The binder covered a largely hydrophobic patch on a recombinase family protein from Mycobacterium, formed by a helical face, a short strand and the segment following it, with arginines at one edge. The binder itself was a two-helix miniprotein of 82 residues. All structures and changes in binding described here were computed, not measured.

Target sequence: MAQKQAASEPMQPLMFGYTRVSTDEQVNGYGLDAQRDTIDSQANRRGWTVEHFADEGVSGKAIGPQLQEVLQLLASGQGDGLVVAKLDRLSRSIVNASNIIESAQAQGWSLVILDLGVGASRGVV

Starting binder sequence: SSEEELKEFQRYYRREYRELQEKQQRLILEFLRLMAENPDDEEEQEKIYEKYRRKFQEYFDEMDELYDEYEEFMKEFEEQQQ

Here is the predicted structure of the unmutated complex.
């Protein structure tokens, strides 16, 4: 939070929305649009500004290039948080996911995983 | 004064927001650790998921309540500036 500390962090946070599909998910019709729509819906509810980043054809076992860019932006204080629709969109590696969460704690930005809470009681199927 | 009231609310809001974020981050790490300890036990993984889904819902409910406080404060603050 170093550069956006004073006035606006909680009032209009800048969140980076991250979406990802593997090559198989692209062929099977899983869409980045559905993930993006979920993130946008939550952003509207909470007053977030969102910039979207997407990795296509990336399995989630390694950190994709767009996620790497988002993490660099957050580390340099150029955003307030990262939003993903589900944990496995962030990473399919528990080690990588844990490292990302620990970085958020150390660097002072928010990580939001919508499937773990928001959809269970309000947007649940 | 109005400026002092705004600054006091901003300090309160930032403190509460940070505390909630720190709580959620600890919950995510706990969840990941428990899932990693039970990699082949689907029944246990379902129990862990259900337990932590409720905890995360509590977190998001608290975040919604905090944002409602912000909206109420700003509505009243802006009306006082007219």
């Amino acid at each position: 939070m170093a550069q956006k500390q004073a006035a606006s962090e909680p009032m209009q946070p800048l969140m980076f929305g991250y979406t990802r599909v593997s090559t198989d998910e692209q062929v099977n019709g899983y869409g980045l649009d559905a993930q993006r729509d979920t993130i946008d819906s939550q952003a509207n509810r909470r007053g977030w500004t969102v910039e979207h980043f997407a990795d296509e054809g990336v399995s989630g076992k390694a950190i994709g290039p767009q996620l790497q860019e988002v993490l660099q932006l957050l580390a340099s204080g150029q955003g307030d948080g990262l939003v993903v629709a589900k944990l496995d969109r962030l990473s399919r590696s528990i080690v990588n996911a844990s490292n990302i969460i620990e970085s958020a704690q150390a660097q002072g930005w928010s990580l939001v995983i919508l499937d773990l809470g928001v959809g269970a009681s309000r947007g649940v199927v | 004064s109005s400026e002092e009231e705004l600054k006091e609310f901003q300090r309160y809001y930032r403190r509460e927001y940070r505390e909630l974020q720190e709580k959620q981050q600890r919950l995510i790490l706990e969840f990941l650790r428990l899932m990693a300890e039970n990699p082949d036990d689907e029944e246990e993984q379902e129990k862990i998921y259900e337990k932590y889904r409720r905890k995360f819902q509590e977190y998001f409910d608290e975040m919604d309540e905090l944002y409602d406080e912000y909206e109420e404060f700003m509505k009243e603050f802006e009306e006082q500036q007219q």

In the starting model, the binder's first helix laid Ile28, Leu29, Phe31, Leu32 and Ala36 across target Leu87, Ile94, Ile101, Ile113 and Leu116. Its second helix added Phe56 and Phe60, and paired Asp64 with target Arg45 and Arg46. Each variant was made from, and compared with, the best design at that point, termed the parent sequence.

## Variant 1: L32F

With L32F, the binder was predicted to hold the target less firmly. Leu32, on the first helix, had rested against target Leu87. The phenylalanine variant gave no reliable bound model, so the cause could not be traced, and leucine was retained.

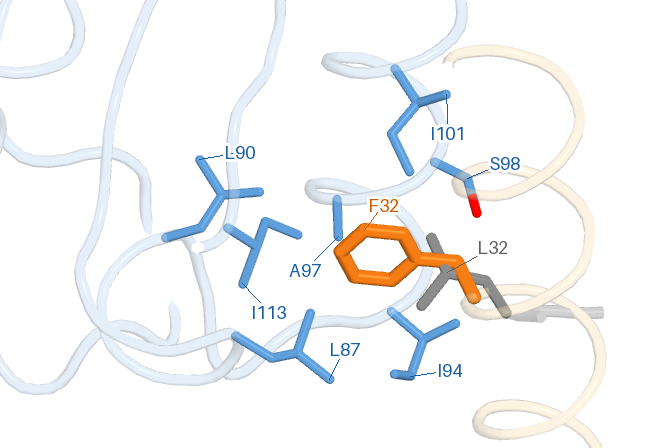
L32F near target Leu87, Ile94 and Ile101, with the old side chain in gray, the new one in orange and target residues in blue. Only one of the repeated predictions is pictured each time, with dashes for its possible hydrogen bonds; a bond that most other predictions lack is treated as absent in the text.

## Variant 2: L32Y

When L32Y was introduced, the target was expected to find the binder an essentially unchanged partner. Tyrosine kept the contact with target Leu87 and also reached Ile94 and Ala97. Elsewhere, binder Phe56 met target Ile113, while binder Gln25 left target Gln105. Since this ring could be accommodated, size alone seemed unlikely to explain the phenylalanine result. The parent sequence stayed the same.

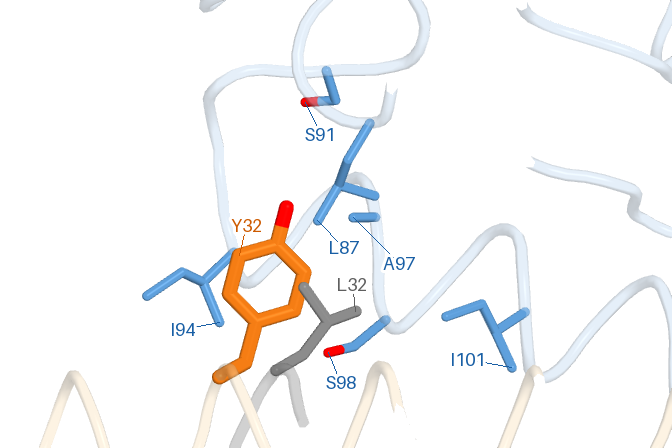
L32Y beside target Leu87, Ile94 and Ala97.

## Variant 3: Q10K

Q10K gave a better predicted binder. Gln10, early in the first helix, had lain against target Met11. Lysine preserved that contact and added a hydrogen bond to the backbone of target Ala7, and binder Phe56 gained contact with target Ile113. Lysine's long hydrocarbon stem may have let it lie along methionine while its amine reached a backbone carbonyl. Q10K was carried forward.

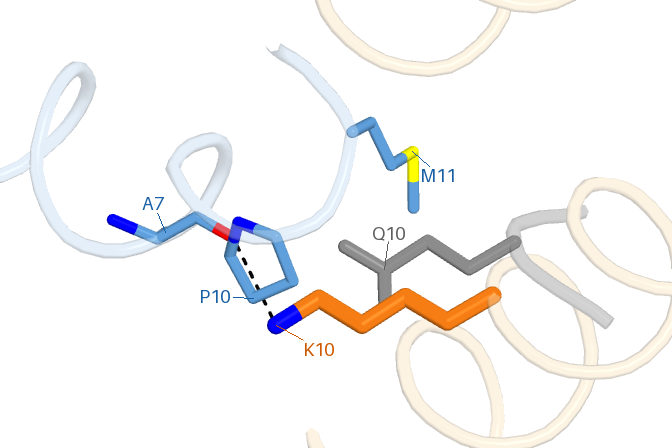
Q10K with target Ala7, Pro10 and Met11.

## Variant 4: Y17H/L32F

When the binder carried Y17H/L32F, its computed affinity fell sharply. On the parent's first helix, Tyr17 only grazed target Pro13, Trp48 and Ser110, while Leu32 now sat against Ile94 and Ala97. The variant could not be placed with confidence. L32F was a plausible contributor, having been unfavorable alone, but the share of Y17H was unknown. Neither was kept.

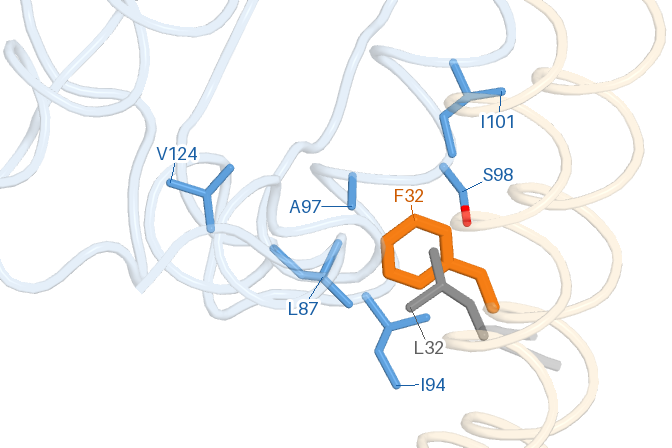
The L32F mutation of this pair, near target Leu87, Ile94 and Ala97.

## Variant 5: E22K

The modelled effect of E22K was neutral for binding. Neither glutamate nor lysine at this first-helix position made a persistent target contact, which probably explained the tolerance of a charge reversal. Binder Phe60 gained contact with target Ile113, and binder Tyr49 lost contact with target Val118. The mutation was not adopted.

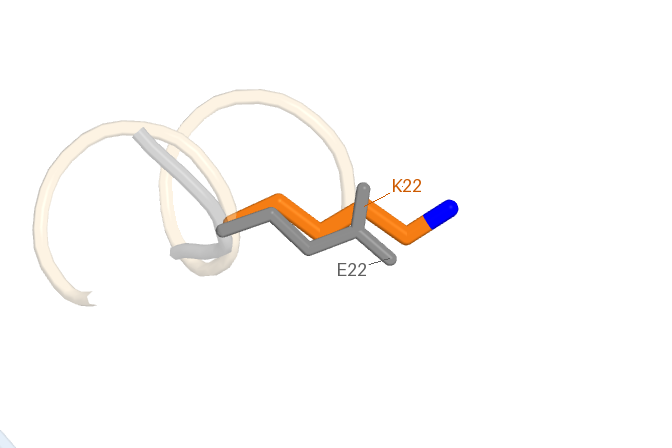
E22K, with no target residue near enough to be drawn.

## Variant 6: Q21L/L32F/R53Q

With Q21L/L32F/R53Q, the binder's predicted hold on the target was far weaker. Gln21 had touched and hydrogen-bonded to Ser110 in the target strand, Leu32 had covered target Ile94 and Ala97, and Arg53, on the second helix, had brushed target Leu116. No dependable complex emerged. L32F was again a suspect, although the individual effects could not be separated, and the set was discarded.

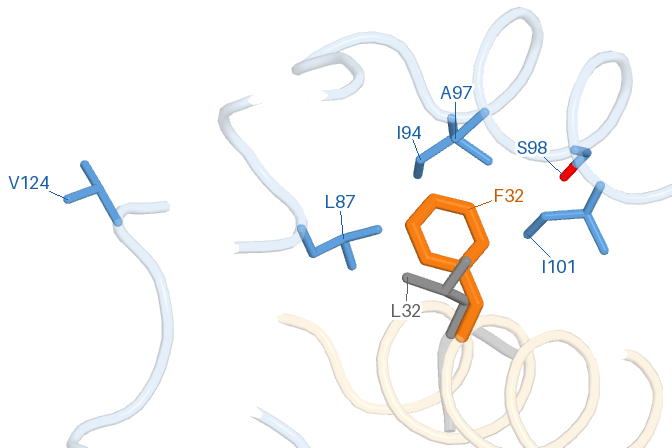
L32F from the triple variant, among target Ile94, Ala97 and Ile101.

## Variant 7: L32F/M63E

Once L32F/M63E was built in, the target was predicted to find the binder a much looser partner. Besides replacing the leucine facing target Ile94 and Ala97, this variant altered second-helix Met63, which lay at the fringe of target Arg46. Glutamate could in principle pair with arginine, but there was no trustworthy model to show such a pairing. The parent sequence was retained.

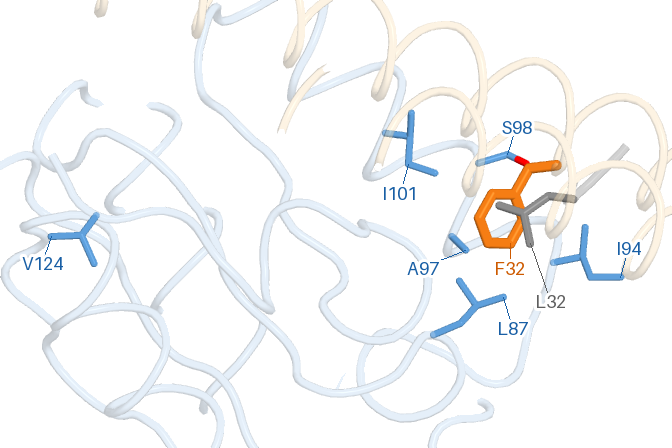
L32F from the double variant, with target Leu87, Ile94 and Ala97.

## Variant 8: K10N/E46Q/D64E

K10N/E46Q/D64E made a worse binder in the prediction and was dropped. Lys10 had engaged target Ala7 and Met11. On the second helix, Asp64 had formed salt bridges with target Arg45 and Arg46, whereas Glu46 had no lasting partner. Asparagine is shorter than lysine, and glutamate holds its charge farther out than aspartate, so either might have disturbed a polar contact. The bound arrangement was too uncertain to tell.

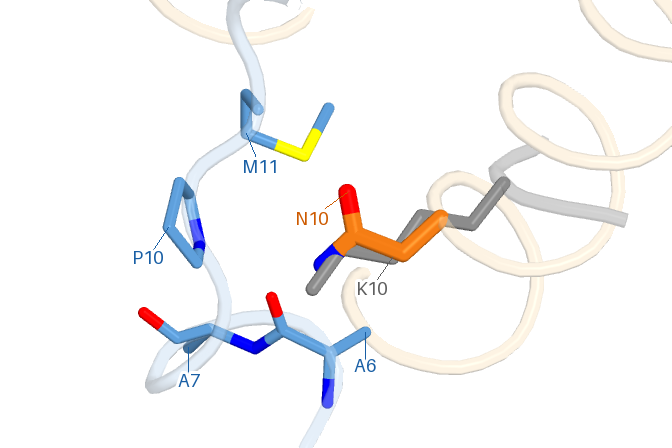
K10N near target Ala6, Ala7, Pro10 and Met11.

## Variant 9: L29Y

For a binder carrying L29Y, affinity was expected to fall. Leu29 had fitted against Ser98 and Ile101 on the target helix, whereas tyrosine only skimmed Ile101 and Gln105. Binder Gln24 moved its hydrogen bond from the backbone of target Ile113 to that of Leu111, and binder Lys10 lost its bond to target Ala7. The bulky, flat ring apparently fitted this surface less well, despite new contacts by binder Ile28 and Leu32. Leucine was kept.

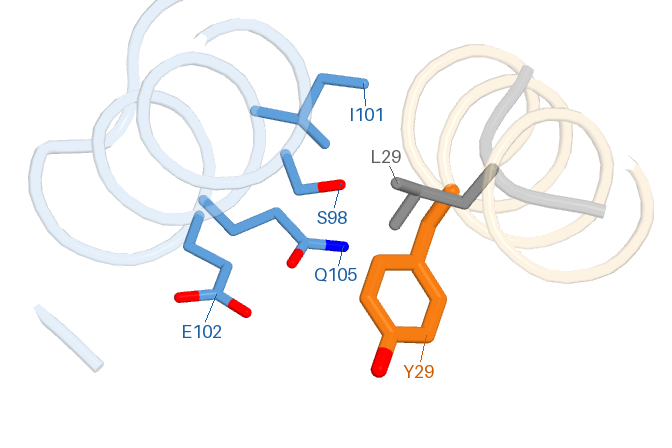
L29Y facing target Ser98, Ile101, Glu102 and Gln105.

## Variant 10: K10S/Y13L/Q24W

The computed effect of K10S/Y13L/Q24W was strongly unfavorable for binding. On the first helix, Lys10 and Tyr13 had both leaned on target Met11, and Gln24 had hydrogen-bonded to the backbone of target Ile113. Smaller side chains may have uncovered the methionine, and tryptophan may have been a poor substitute for a slender amide beside the strand. No reliable structure was available to distinguish these possibilities, and none of the mutations was retained.

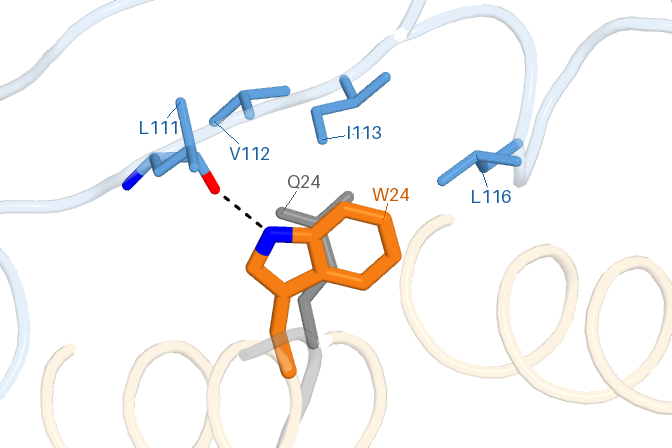
Q24W beside target Leu111, Val112, Ile113 and Leu116.

## Variant 11: R53Q

With R53Q, the modelled binder held the target about as firmly as before. Arginine's glancing contact with target Leu116 became a hydrogen bond from glutamine to that residue's backbone, while binder Lys10 lost its bond to target Ala7. The changes may have offset each other, or both may have mattered little. The parent sequence was unchanged.

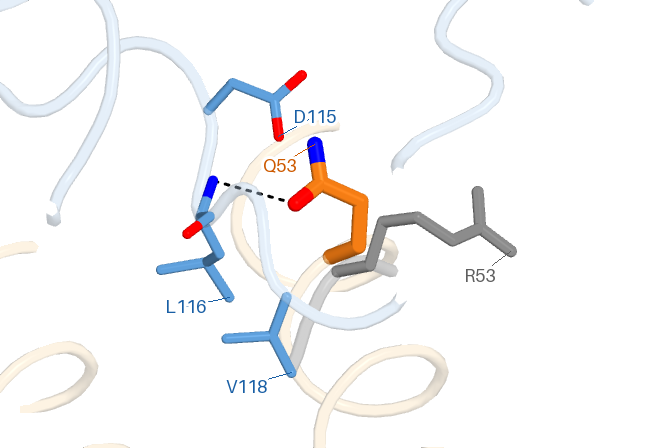
R53Q with target Asp115, Leu116 and Val118.

## Variant 12: F56I

Introducing F56I was predicted to give the target a looser partner. Phe56, on the second helix, had lain across target Ile113 and Leu116. Isoleucine is also hydrophobic, but is shorter and branches close to the backbone, so it may have lacked the shape to cover this patch. Its contacts could not be assigned with confidence, and phenylalanine stayed.

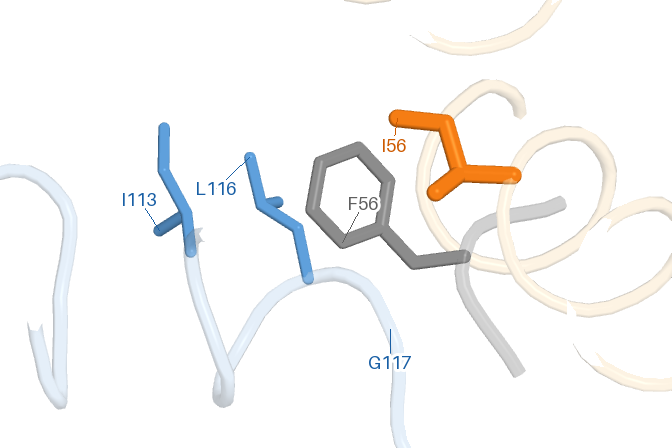
F56I near target Ile113, Leu116 and Gly117.

## Variant 13: Q21L/Q25H/R26E

Q21L/Q25H/R26E yielded a far better predicted binder and became the parent sequence. All three mutations lay on the first helix. Leu21 gave up glutamine's hydrogen bond to target Ser110 but spread over Gly108, Trp109 and Ser110. His25 preserved glutamine's contacts with target Ile101 and Gln105 and its bond to the Trp109 backbone, and added Ala104. Glu26 hydrogen-bonded to target Gln105, where arginine had made no stable contact.

The binder also shifted. Its Gln24 now bonded to target Ser110 and the Leu111 backbone, and its Ile28 reached Leu111, while its Phe9 and Lys10 left target Met11 and the bond to Ala7 was lost. A closer fit where the target helix led into the strand plausibly outweighed these losses, but no single mutation could be credited. The result also showed that Q21L, discarded with variant 6, could be part of a favorable set.

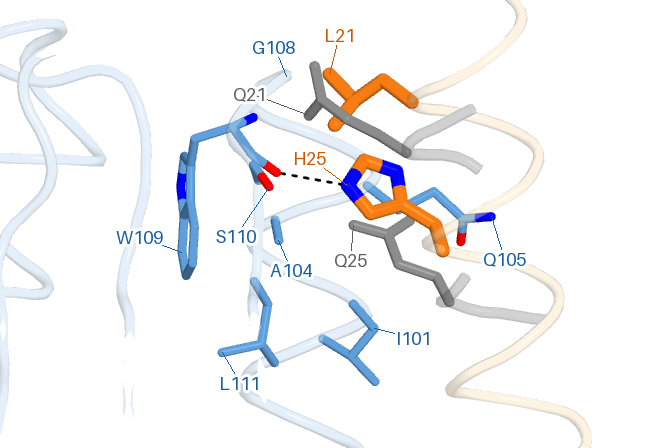
Q25H and Q21L with target Ile101, Ala104, Gln105, Gly108, Trp109 and Ser110.

## Variant 14: K10E/F31I/F60Y

When the binder carried K10E/F31I/F60Y, its predicted affinity dropped steeply. Lys10 had by now formed a salt bridge with target Glu9, which a like-charged glutamate could not maintain. Phe31 had covered target Leu87 and Leu116, but the shorter isoleucine made no steady contact. Phe60 had touched target Arg46, Val112, Gly117 and Val118, whereas tyrosine met only Gly117 and Ala120. The binder moved, and its Leu21 came away from target Gly108 and Trp109. Any of these losses could have contributed, and the variant was set aside.

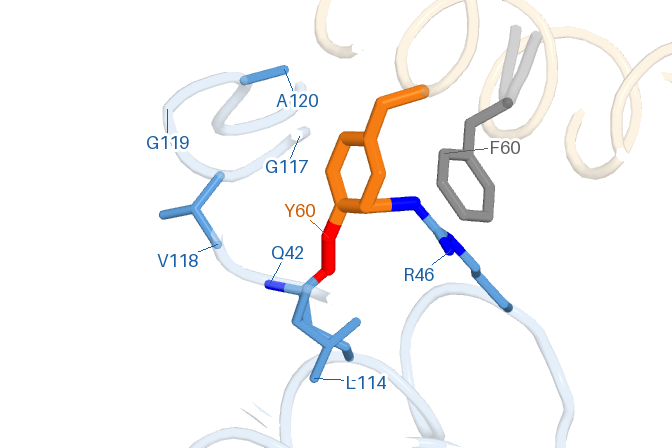
F60Y among target Arg46, Gly117, Val118 and Ala120.

## Variant 15: R53H/E65D

The predicted effect of R53H/E65D, both on the second helix, was favorable for binding. Arg53 had touched target Leu116 and bonded to the Asp115 backbone. Histidine instead lay against Leu116, Gly117 and Ser121 and bonded to the Gly119 backbone. Asp65 lost the salt bridge that glutamate had made with target Arg122, and other contacts lapsed, including that of binder Phe31 with target Leu87. A compact polar ring may have suited the exposed backbone of this glycine-rich loop, although R53H was not tested alone. Both mutations were carried forward.

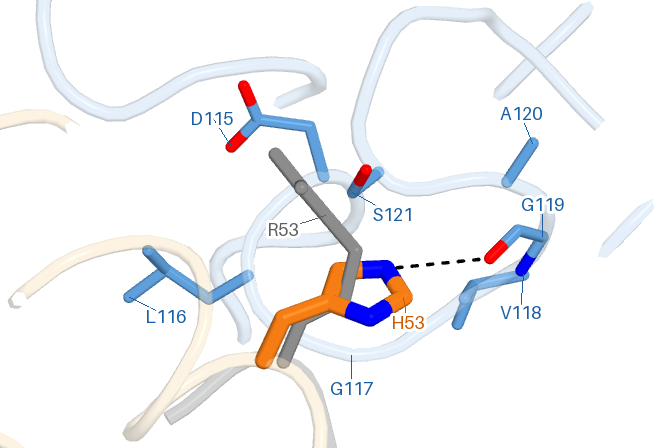
R53H alongside target Asp115, Leu116, Gly117, Gly119 and Ser121.

## Variant 16: Q81P

With Q81P, the binder was computed to hold the target about as firmly as its parent. Neither residue engaged the target consistently. Proline usually disrupts a helix, but at the penultimate position there was presumably little left to disrupt. The mutation was not kept.

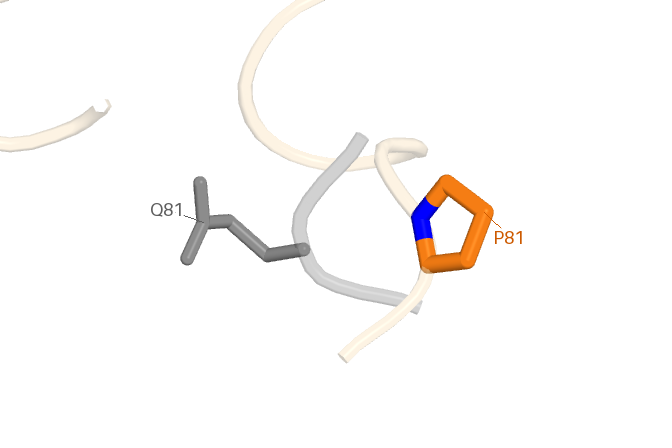
Q81P, with the old binder laid onto the new pose and no target residue close enough to draw.

## Variant 17: F56M

With F56M engineered in, the target was expected to find the binder a looser partner. Methionine retained phenylalanine's contact with target Leu116 and added Gly117, while binder Tyr13 lost contact with target Met11. The local contacts did not explain the decline. Together with F56I, it suggested that a rigid aromatic face mattered here beyond hydrophobicity alone, and Phe56 remained.

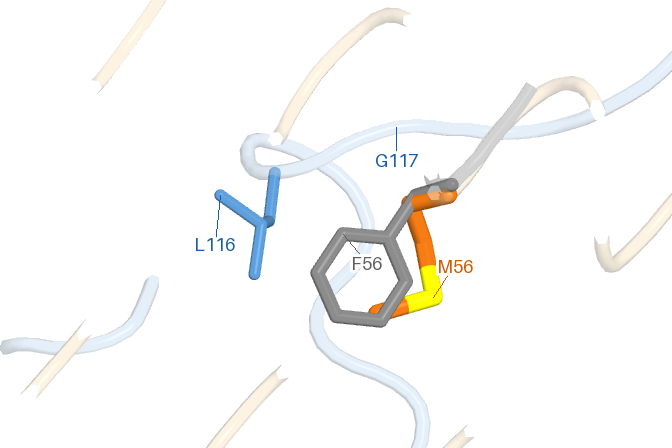
F56M against target Leu116 and Gly117.

## Variant 18: L6Y/A36E/Y67V

L6Y/A36E/Y67V produced a much worse predicted binder and was rejected. Position 6 made no persistent target contact with either side chain. Glu36 still touched target Ile94, as alanine had, but placed a charge beside a hydrophobic residue, which may have been costly. Val67 lost tyrosine's faint contacts with target Met11 and Arg46. Binder His25 also parted from target Ile101, and binder His53 from target Gly117. The loss could not be assigned to one mutation.

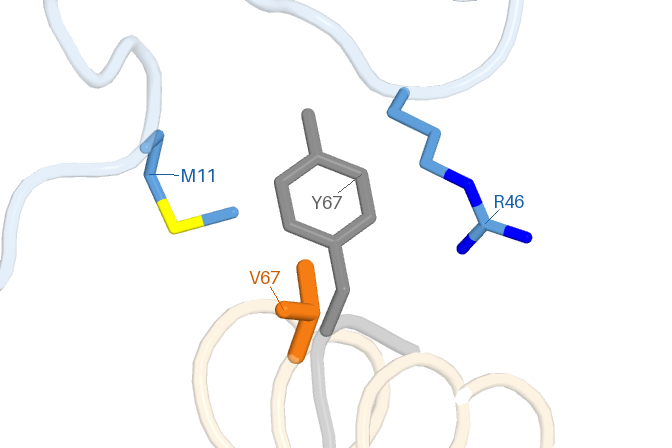
Y67V near target Met11 and Arg46.

## The final design and the target's preferences

The best design was variant 15, which combined Q10K/Q21L/Q25H/R26E/R53H/E65D. It was predicted to bind far better than the starting sequence, and its interface was modelled with confidence.

Final binder sequence: SSEEELKEFKRYYRREYRELLEKQHELILEFLRLMAENPDDEEEQEKIYEKYHRKFQEYFDEMDDLYDEYEEFMKEFEEQQQ

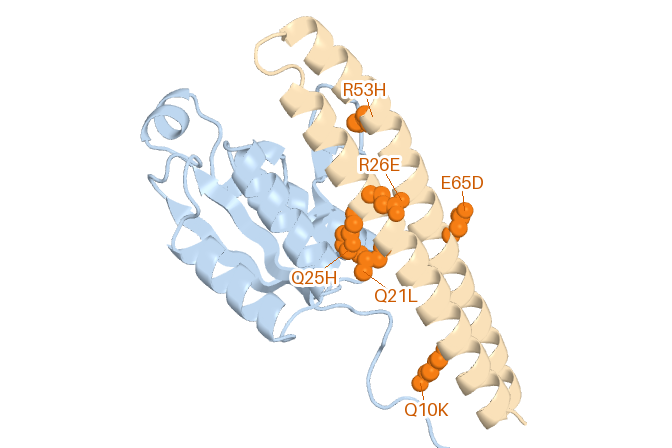
The final complex, with the target in pale blue, the binder in pale orange and side chains that differ from the start as orange spheres.

On the binder's first helix, the predictions favored a hydrophobic face of Ile28, Leu29, Phe31, Leu32 and Ala36 over target Leu87, Ile94, Ile101, Ile113 and Leu116. Beside it, they favored nonpolar Leu21 at the start of the target strand, with Gln24 and His25 hydrogen-bonding to the backbone of target Leu111 and Trp109. Leu21, His25 and Glu26 brought the largest predicted gain as a group. Lys10 helped on its own, although its partners later changed.

On the second helix, the favored arrangement placed Tyr49, His53, Phe56 and Phe60 around target Leu116 and the following loop, with the support for His53 coming only in combination with Asp65. Acidic Asp64 faced target Arg45 and Arg46, and Tyr70 joined Tyr13 of the first helix against target Met11.

The predictions argued most directly against phenylalanine at binder position 32 (although tyrosine was tolerated), tyrosine at 29, and isoleucine or methionine at 56. Tryptophan at 24, isoleucine at 31, glutamate at 10, 36 or 64, and tyrosine at 60 also warranted caution, but were seen only within unfavorable combinations. Single mutations away from the interface, at 22 and 81, offered no predicted benefit.